# Nanobody mutations against a Hydrogenophaga excisionase

The target was an excisionase from Hydrogenophaga sp.

Target sequence: MSHDFNHSVDRWVLVNVLSEYTGYSDDAVRAKIRRGDWVCGPHWRKAPDGRIVFNLTRIQAWMAGS

Starting nanobody, numbered sequentially along the chain: QVQLVESGGGSVQPGGSLRLSCVVSGYTASTDYMGWFRQVPGKGLEWVSGINLGSGSTYYADSVKGRFTISQDNAKNTVYLQMNSLKPEDTAMYYCAADRGRLSLDYDDYYWGKGTQVTVSS

Here is the predicted structure of the unmutated complex.
């Protein structure tokens, strides 16, 4: 079985798409940021319109134990 | 209770200027972002400009860069949008918004003003 080296490309998404892919509620997402489970820069950042955007690729890696 | 009140809208000719103001009253200790948004009837809300109140960093939609300037006056709890070189496509209801001091995941996490109309026509 050949593995493509999984060179995941960063995918920055708003919370609605993040919730769709991860199943986390808005409150769960806020808790992960507050606790430091997700780090500003690698996992999330503030967009110019003030909303938080999430690196879905890195969050999914975190969910998988990376 | 936080209130945002916009003013300074009106009618101008293409190429004209207007200065919008957004006065913030009530509890604002946790707000770190304020922004201007606009809406044309029948279209979705469009982000125009924003400012991080702590760092002073400013941001602009590509459609307004070089023509609009956002600024703040903390002594007056006021954010301004100086709009120069106005075009007919800038015609919209303009809204001021401020984050609620929570991580702002969507626009429901903001306080919103009632809006001020800007009309650019010959």

All structures and binding effects were computed, and none was tested experimentally.

## Trial 1: Y33R and S104K

The binder's Tyr33, in CDR1, lay against target Pro48, Asp49 and Gly50 and hydrogen-bonded to the Pro48 backbone. Ser104, in CDR3, paired backbone to backbone with target Ile52. The Y33R/S104K variant was predicted to perform far worse than the starting design, which remained the running best. No reliable binding arrangement emerged, perhaps because long, charged side chains crowded these close contacts.

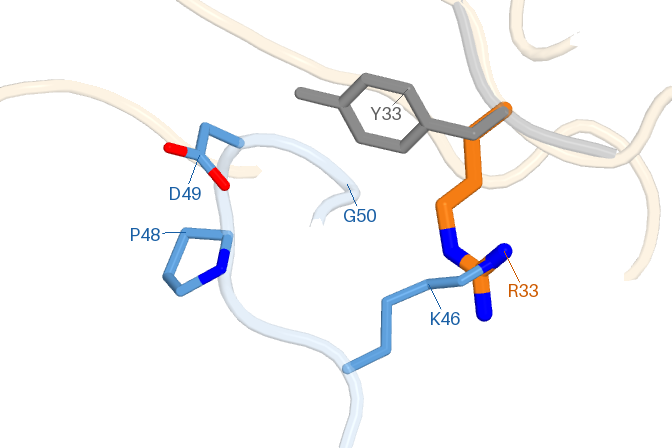
Y33R overlaid on the earlier pose, with the old side chain gray, the new one orange, and target Lys46, Pro48, Asp49 and Gly50 blue. Each close-up shows one of several predicted models, with close polar atoms joined by dashes; the discussion ignores those that don't recur across predictions.

## Trial 2: R102E and D106K

Both CDR3 residues sat near like charges, Arg102 by target Arg30 and Asp106 by target Asp26. With R102E and D106K, predicted binding went up, and the variant became the running best. Lys106 formed a salt bridge with Asp26 and rested against target Val15, while Glu102 only grazed Arg30. Relief of repulsion probably helped, although neither mutation was tested alone.

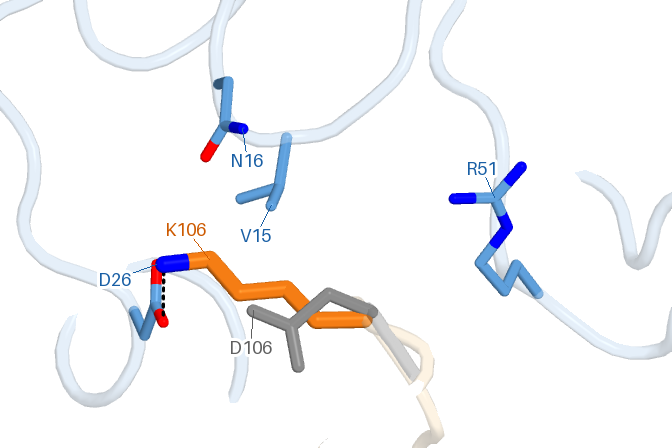
D106K beside target Val15, Asn16, Asp26 and Arg51.

## Trial 3: Y33F and Y110R

Tyr33 hydrogen-bonded to the target backbone at Pro48, and CDR3's Tyr110 did so at Asp49, Gly50 and Arg51. With Y33F and Y110R in place, the binder was expected to bind far worse. It could not be placed with confidence. Removal of the Tyr33 hydroxyl, or a new positive charge near target Arg51, may have been responsible.

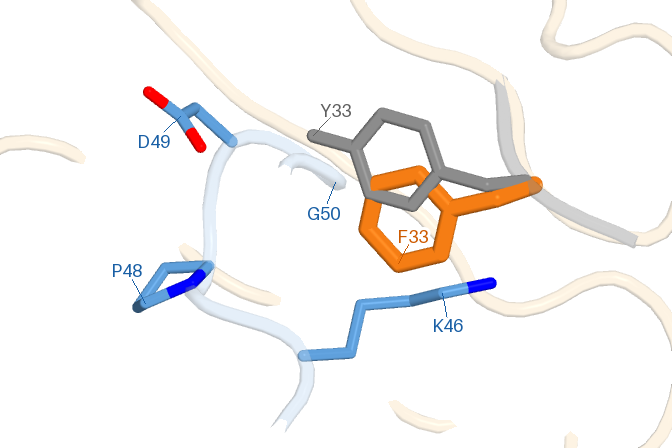
Y33F overlaid on the earlier pose, near target Lys46, Pro48, Asp49 and Gly50.

## Trial 4: K106G and Y107F

Lys106 paired with target Asp26, while neighboring Tyr107 hydrogen-bonded to target Asp49 and Arg51. The K106G/Y107F variant performed far worse than the running best in the prediction. The complex was poorly defined, plausibly because both the lysine's charge and the tyrosine's hydroxyl were gone.

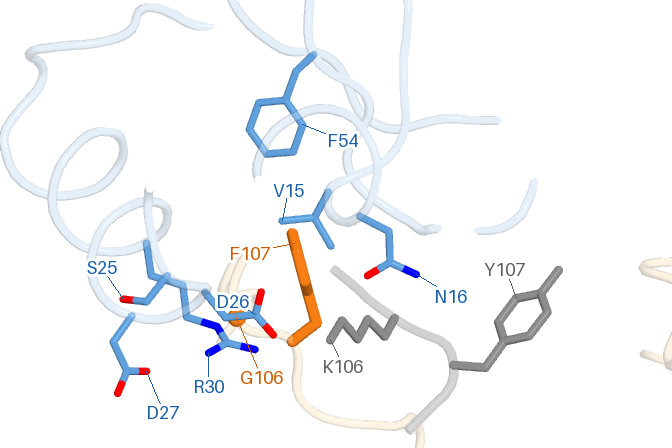
K106G and Y107F on the earlier pose, with target residues including Val15, Asn16 and Asp26.

## Trial 5: Y107G and Y110F

Both tyrosines hydrogen-bonded to the target's Asp49–Arg51 segment, and Tyr107 also leaned on Arg51. Making Y107G and Y110F sent computed binding sharply down. No dependable complex formed. Glycine removed an entire ring and may have loosened CDR3, while phenylalanine lacked a hydroxyl.

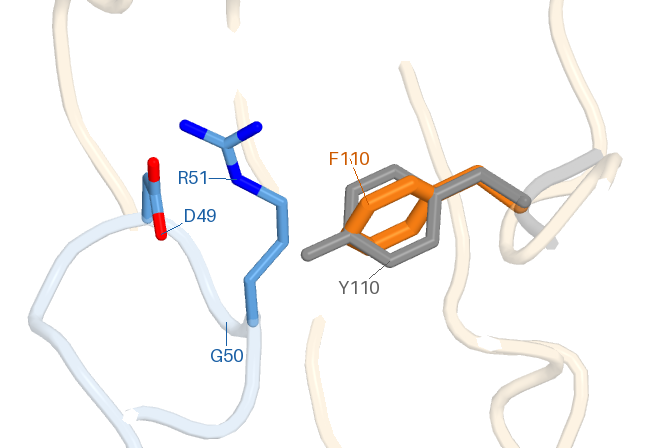
Y110F on the earlier pose, beside target Asp49, Gly50 and Arg51.

## Trial 6: S104D and D109W

Ser104 held the backbone of target Ile52, and CDR3's Asp109 formed a salt bridge with target Arg30. With S104D and D109W, modeled binding was far weaker. The binder's position was uncertain. Tryptophan could not preserve the salt bridge, and a charge at 104 may have been costly to bury.

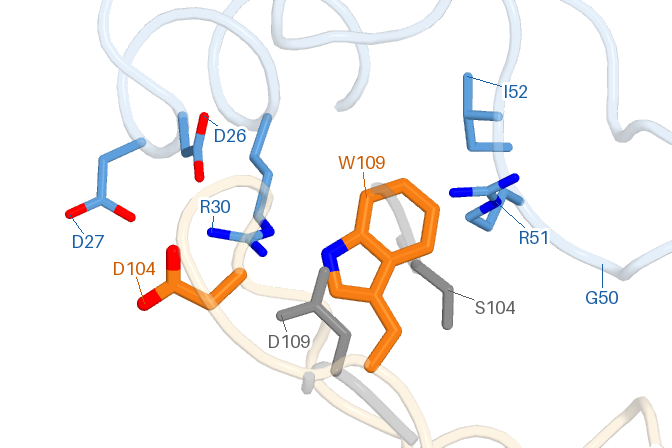
S104D and D109W on the earlier pose, with target residues including Arg30, Gly50 and Ile52.

## Trial 7: K106D and Y110F

Lys106 contacted target Val15 and Asp26, and Tyr110 bonded to the target backbone around Gly50. The K106D/Y110F variant was predicted to fall far below the running best. It yielded no trustworthy contacts, but restoring aspartate at 106 probably revived the repulsion with Asp26.

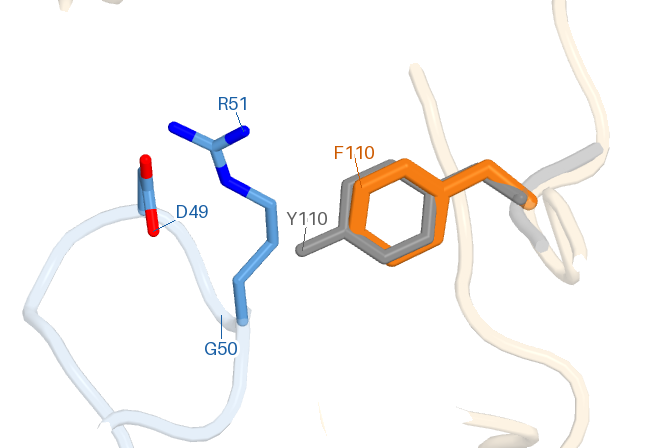
Target Asp49, Gly50 and Arg51 around Y110F, overlaid on the earlier pose.

## Trial 8: L105S and K106D

CDR3's Leu105 nestled among target Val15, Asp26, Val29, Arg30, Ile52 and Phe54, beside the Lys106 salt bridge. After L105S and K106D, predicted binding dropped steeply. No convincing arrangement was found. Serine likely left a largely hydrophobic patch uncovered, compounding the charge reversal.

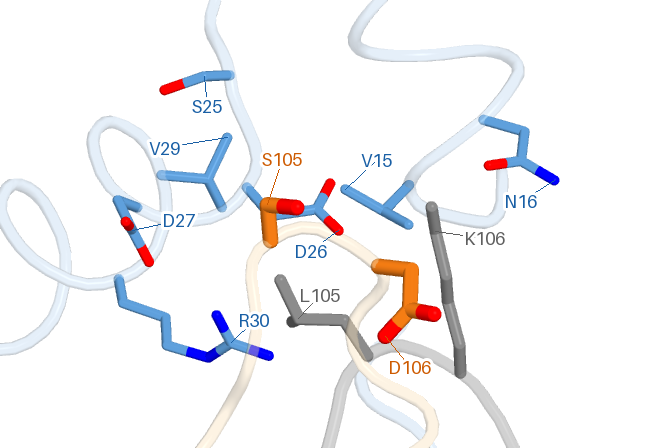
L105S and K106D on the earlier pose, with target residues including Val15, Asp26, Val29 and Arg30.

## Trial 9: D32N and L103S

Asp32, in CDR1, formed a salt bridge with target Lys46. Leu103, in CDR3, touched target Arg30 and Ile33, its backbone hydrogen-bonding to Arg30. Carrying D32N and L103S, the binder was expected to bind much less well. Its placement was unresolved, and either the lost charge or the lost hydrophobic bulk could have mattered.

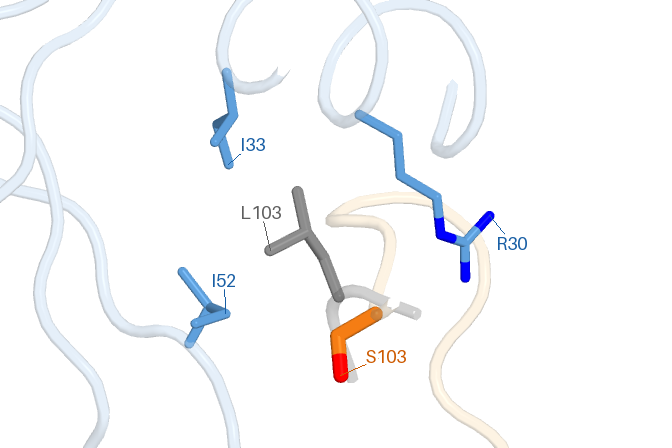
L103S on the earlier pose, near target Arg30, Ile33 and Ile52.

## Trial 10: L105T and Y107F

Leu105 covered the patch around target Val15, Ile52 and Phe54, and Tyr107 bonded to target Asp49 and Arg51. The L105T/Y107F variant was computed to perform far worse than the running best. No clear binding mode appeared. Threonine may have been too short for the patch, and the phenylalanine side chain could not hydrogen-bond.

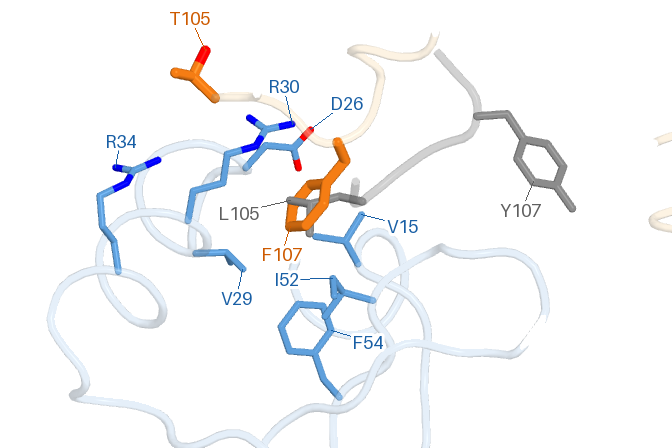
L105T and Y107F on the earlier pose, with target residues including Val15, Ile52 and Phe54.

## Trial 11: G101D and S104A

Gly101, in CDR3, had no persistent target contact, and Ser104 bonded to target Ile52 through its backbone. With G101D and S104A, predicted binding rose, and both joined R102E and D106K in the running best.

Asp101 formed a salt bridge with target Arg34, and Ala104 kept the backbone bond. Elsewhere, Glu102 gained a backbone hydrogen bond with target Lys46, Leu103 reached target Arg34, and Lys106 bonded to target Asn16, while Leu105 lost touch with target Val29. The added charge pair and a resettled loop may both have contributed.

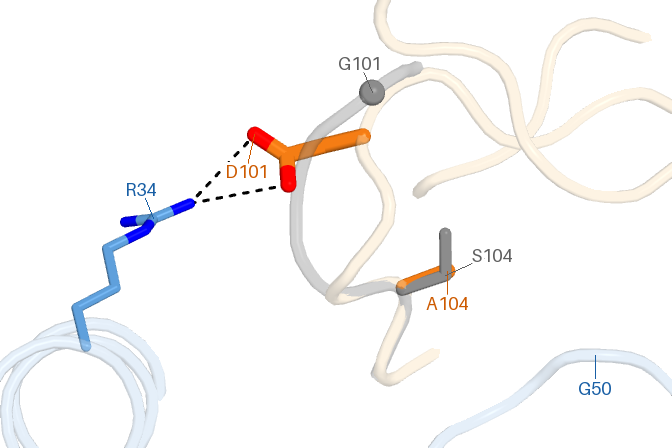
G101D and S104A with target Arg34 and Gly50.

## Trial 12: S30G and Y110F

The binder's Ser30, in CDR1, made no lasting contact, while Tyr110 bonded to the backbone of target Asp49 and Arg51. With S30G and Y110F in place, expected binding was about the same, and neither was kept. Phe110 lay against target Gly50 without those bonds, and Tyr107 lost its bond to Asp49. The Tyr110 hydroxyl thus seemed dispensable here, pointing suspicion at the partner mutations in trials 5 and 7.

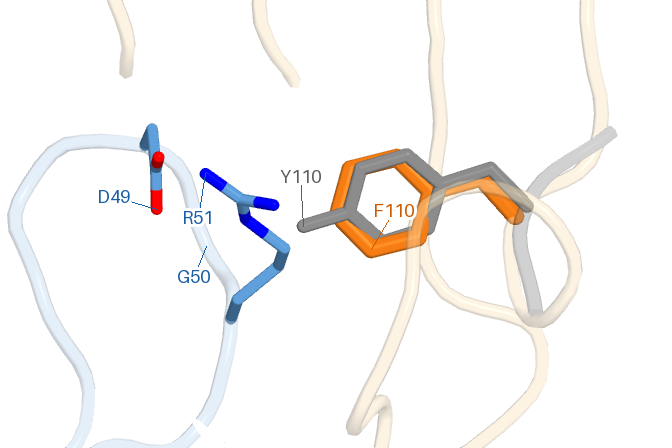
Y110F beside target Asp49, Gly50 and Arg51.

## Trial 13: D99W and A104V

CDR3's Asp99 formed a salt bridge with target Lys46, and Ala104 paired with the backbone of target Ile52. The D99W/A104V variant was predicted to fare far worse than the running best. It settled into no credible complex. Tryptophan removed a charge partner, and branched valine may have crowded the backbone pairing.

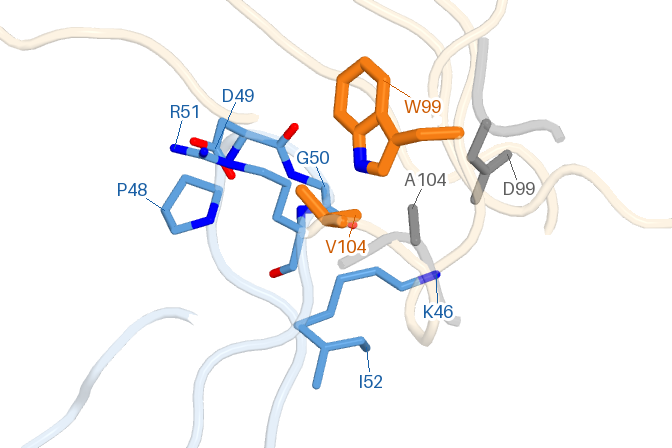
D99W and A104V on the earlier pose, with target residues including Lys46, Gly50 and Ile52.

## Trial 14: D32S and Y33P

Asp32 paired with target Lys46, and Tyr33 covered target Pro48 through Gly50. Introducing D32S and Y33P greatly lowered computed binding. Ser32 made no consistent contact and Pro33 touched only Gly50. New packing between Tyr110 and target Arg51 apparently could not offset the lost CDR1 contacts.

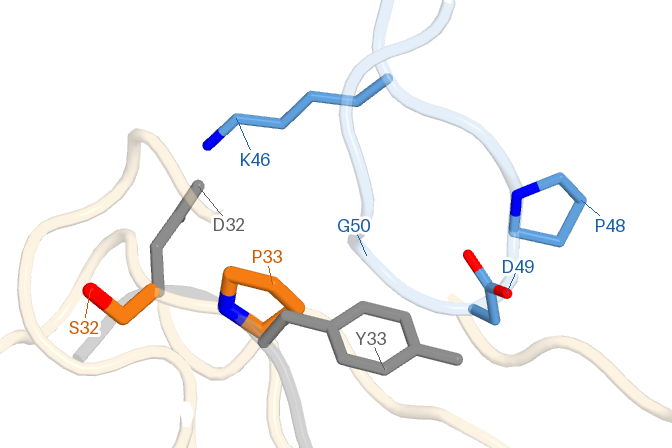
D32S and Y33P beside target Lys46, Pro48, Asp49 and Gly50.

## Trial 15: Y59L and L105E

Tyr59, in CDR2, rested on target Pro48, and Leu105 occupied the target's hydrophobic patch. With Y59L and L105E, the binder was modeled as binding far more weakly. Its contacts could not be assigned reliably. Glutamate probably suited neither the nonpolar surface nor nearby target Asp26, though Y59L may also have hurt.

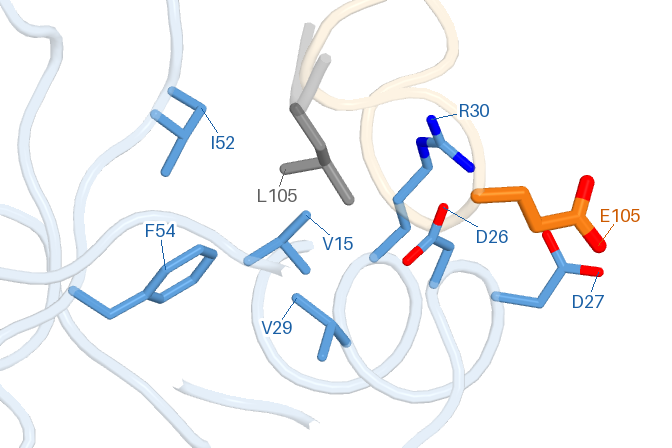
L105E on the earlier pose, with target residues including Val15, Asp26, Ile52 and Phe54.

## Trial 16: N52K and Y107N

The binder's Asn52, in CDR2, just brushed target Lys46. Tyr107 bonded to target Asp49 and Arg51 and lay against the latter. The N52K/Y107N variant was predicted to perform worse than the running best and was dropped.

Lys52 remained marginal, and Asn107 kept only the hydrogen bond to Arg51. Tyr33 gained a bond to the Asp49 backbone and Tyr110 met Arg51, but these seemingly did not replace the reach and packing of Tyr107.

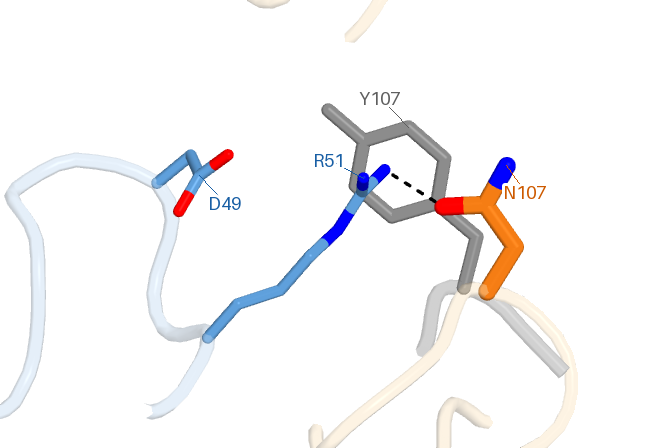
Y107N with target Asp49 and Arg51.

## The final design and the target's preferences

The best design came from trial 11 and carried G101D, R102E, S104A and D106K. It was predicted to bind far better than the start, with a confidently modeled interface.

Final sequence: QVQLVESGGGSVQPGGSLRLSCVVSGYTASTDYMGWFRQVPGKGLEWVSGINLGSGSTYYADSVKGRFTISQDNAKNTVYLQMNSLKPEDTAMYYCAADRDELALKYDDYYWGKGTQVTVSS

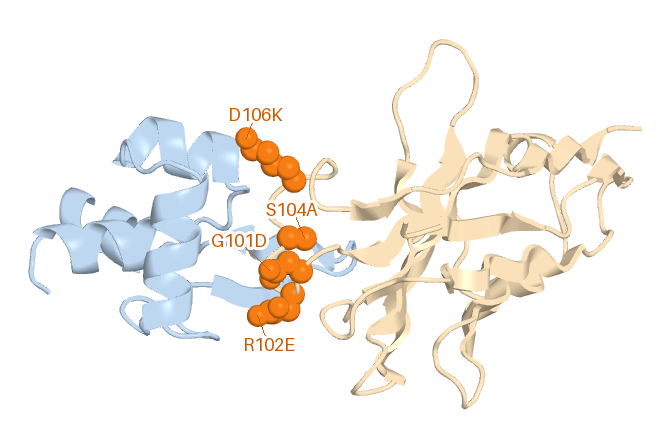
The final complex, with the target pale blue, the binder pale orange and side chains differing from the start as orange spheres.

The predictions favored matching the target's charges locally. That meant binder aspartates at 32 and 99 for target Lys46, at 101 for Arg34 and at 109 for Arg30, with lysine at 106 for Asp26 and glutamate in place of arginine at 102.

They also favored binder leucines at 103, against target Ile33, and at 105, against Val15, Ile52 and Phe54. Position 104 appeared to need a small residue, alanine or serine. The binder's aromatic Tyr33, Trp47, Tyr59, Tyr107 and Tyr110 engaged the target's Pro48–Arg51 stretch, and phenylalanine was tolerated at 110 in one setting.

Disfavored variants had like charges facing each other, polar replacements for the leucines, larger residues at 104, lost salt bridges, or substitutions of Tyr33 or Tyr107. Because mutations always came in pairs, each single-position preference remained an inference.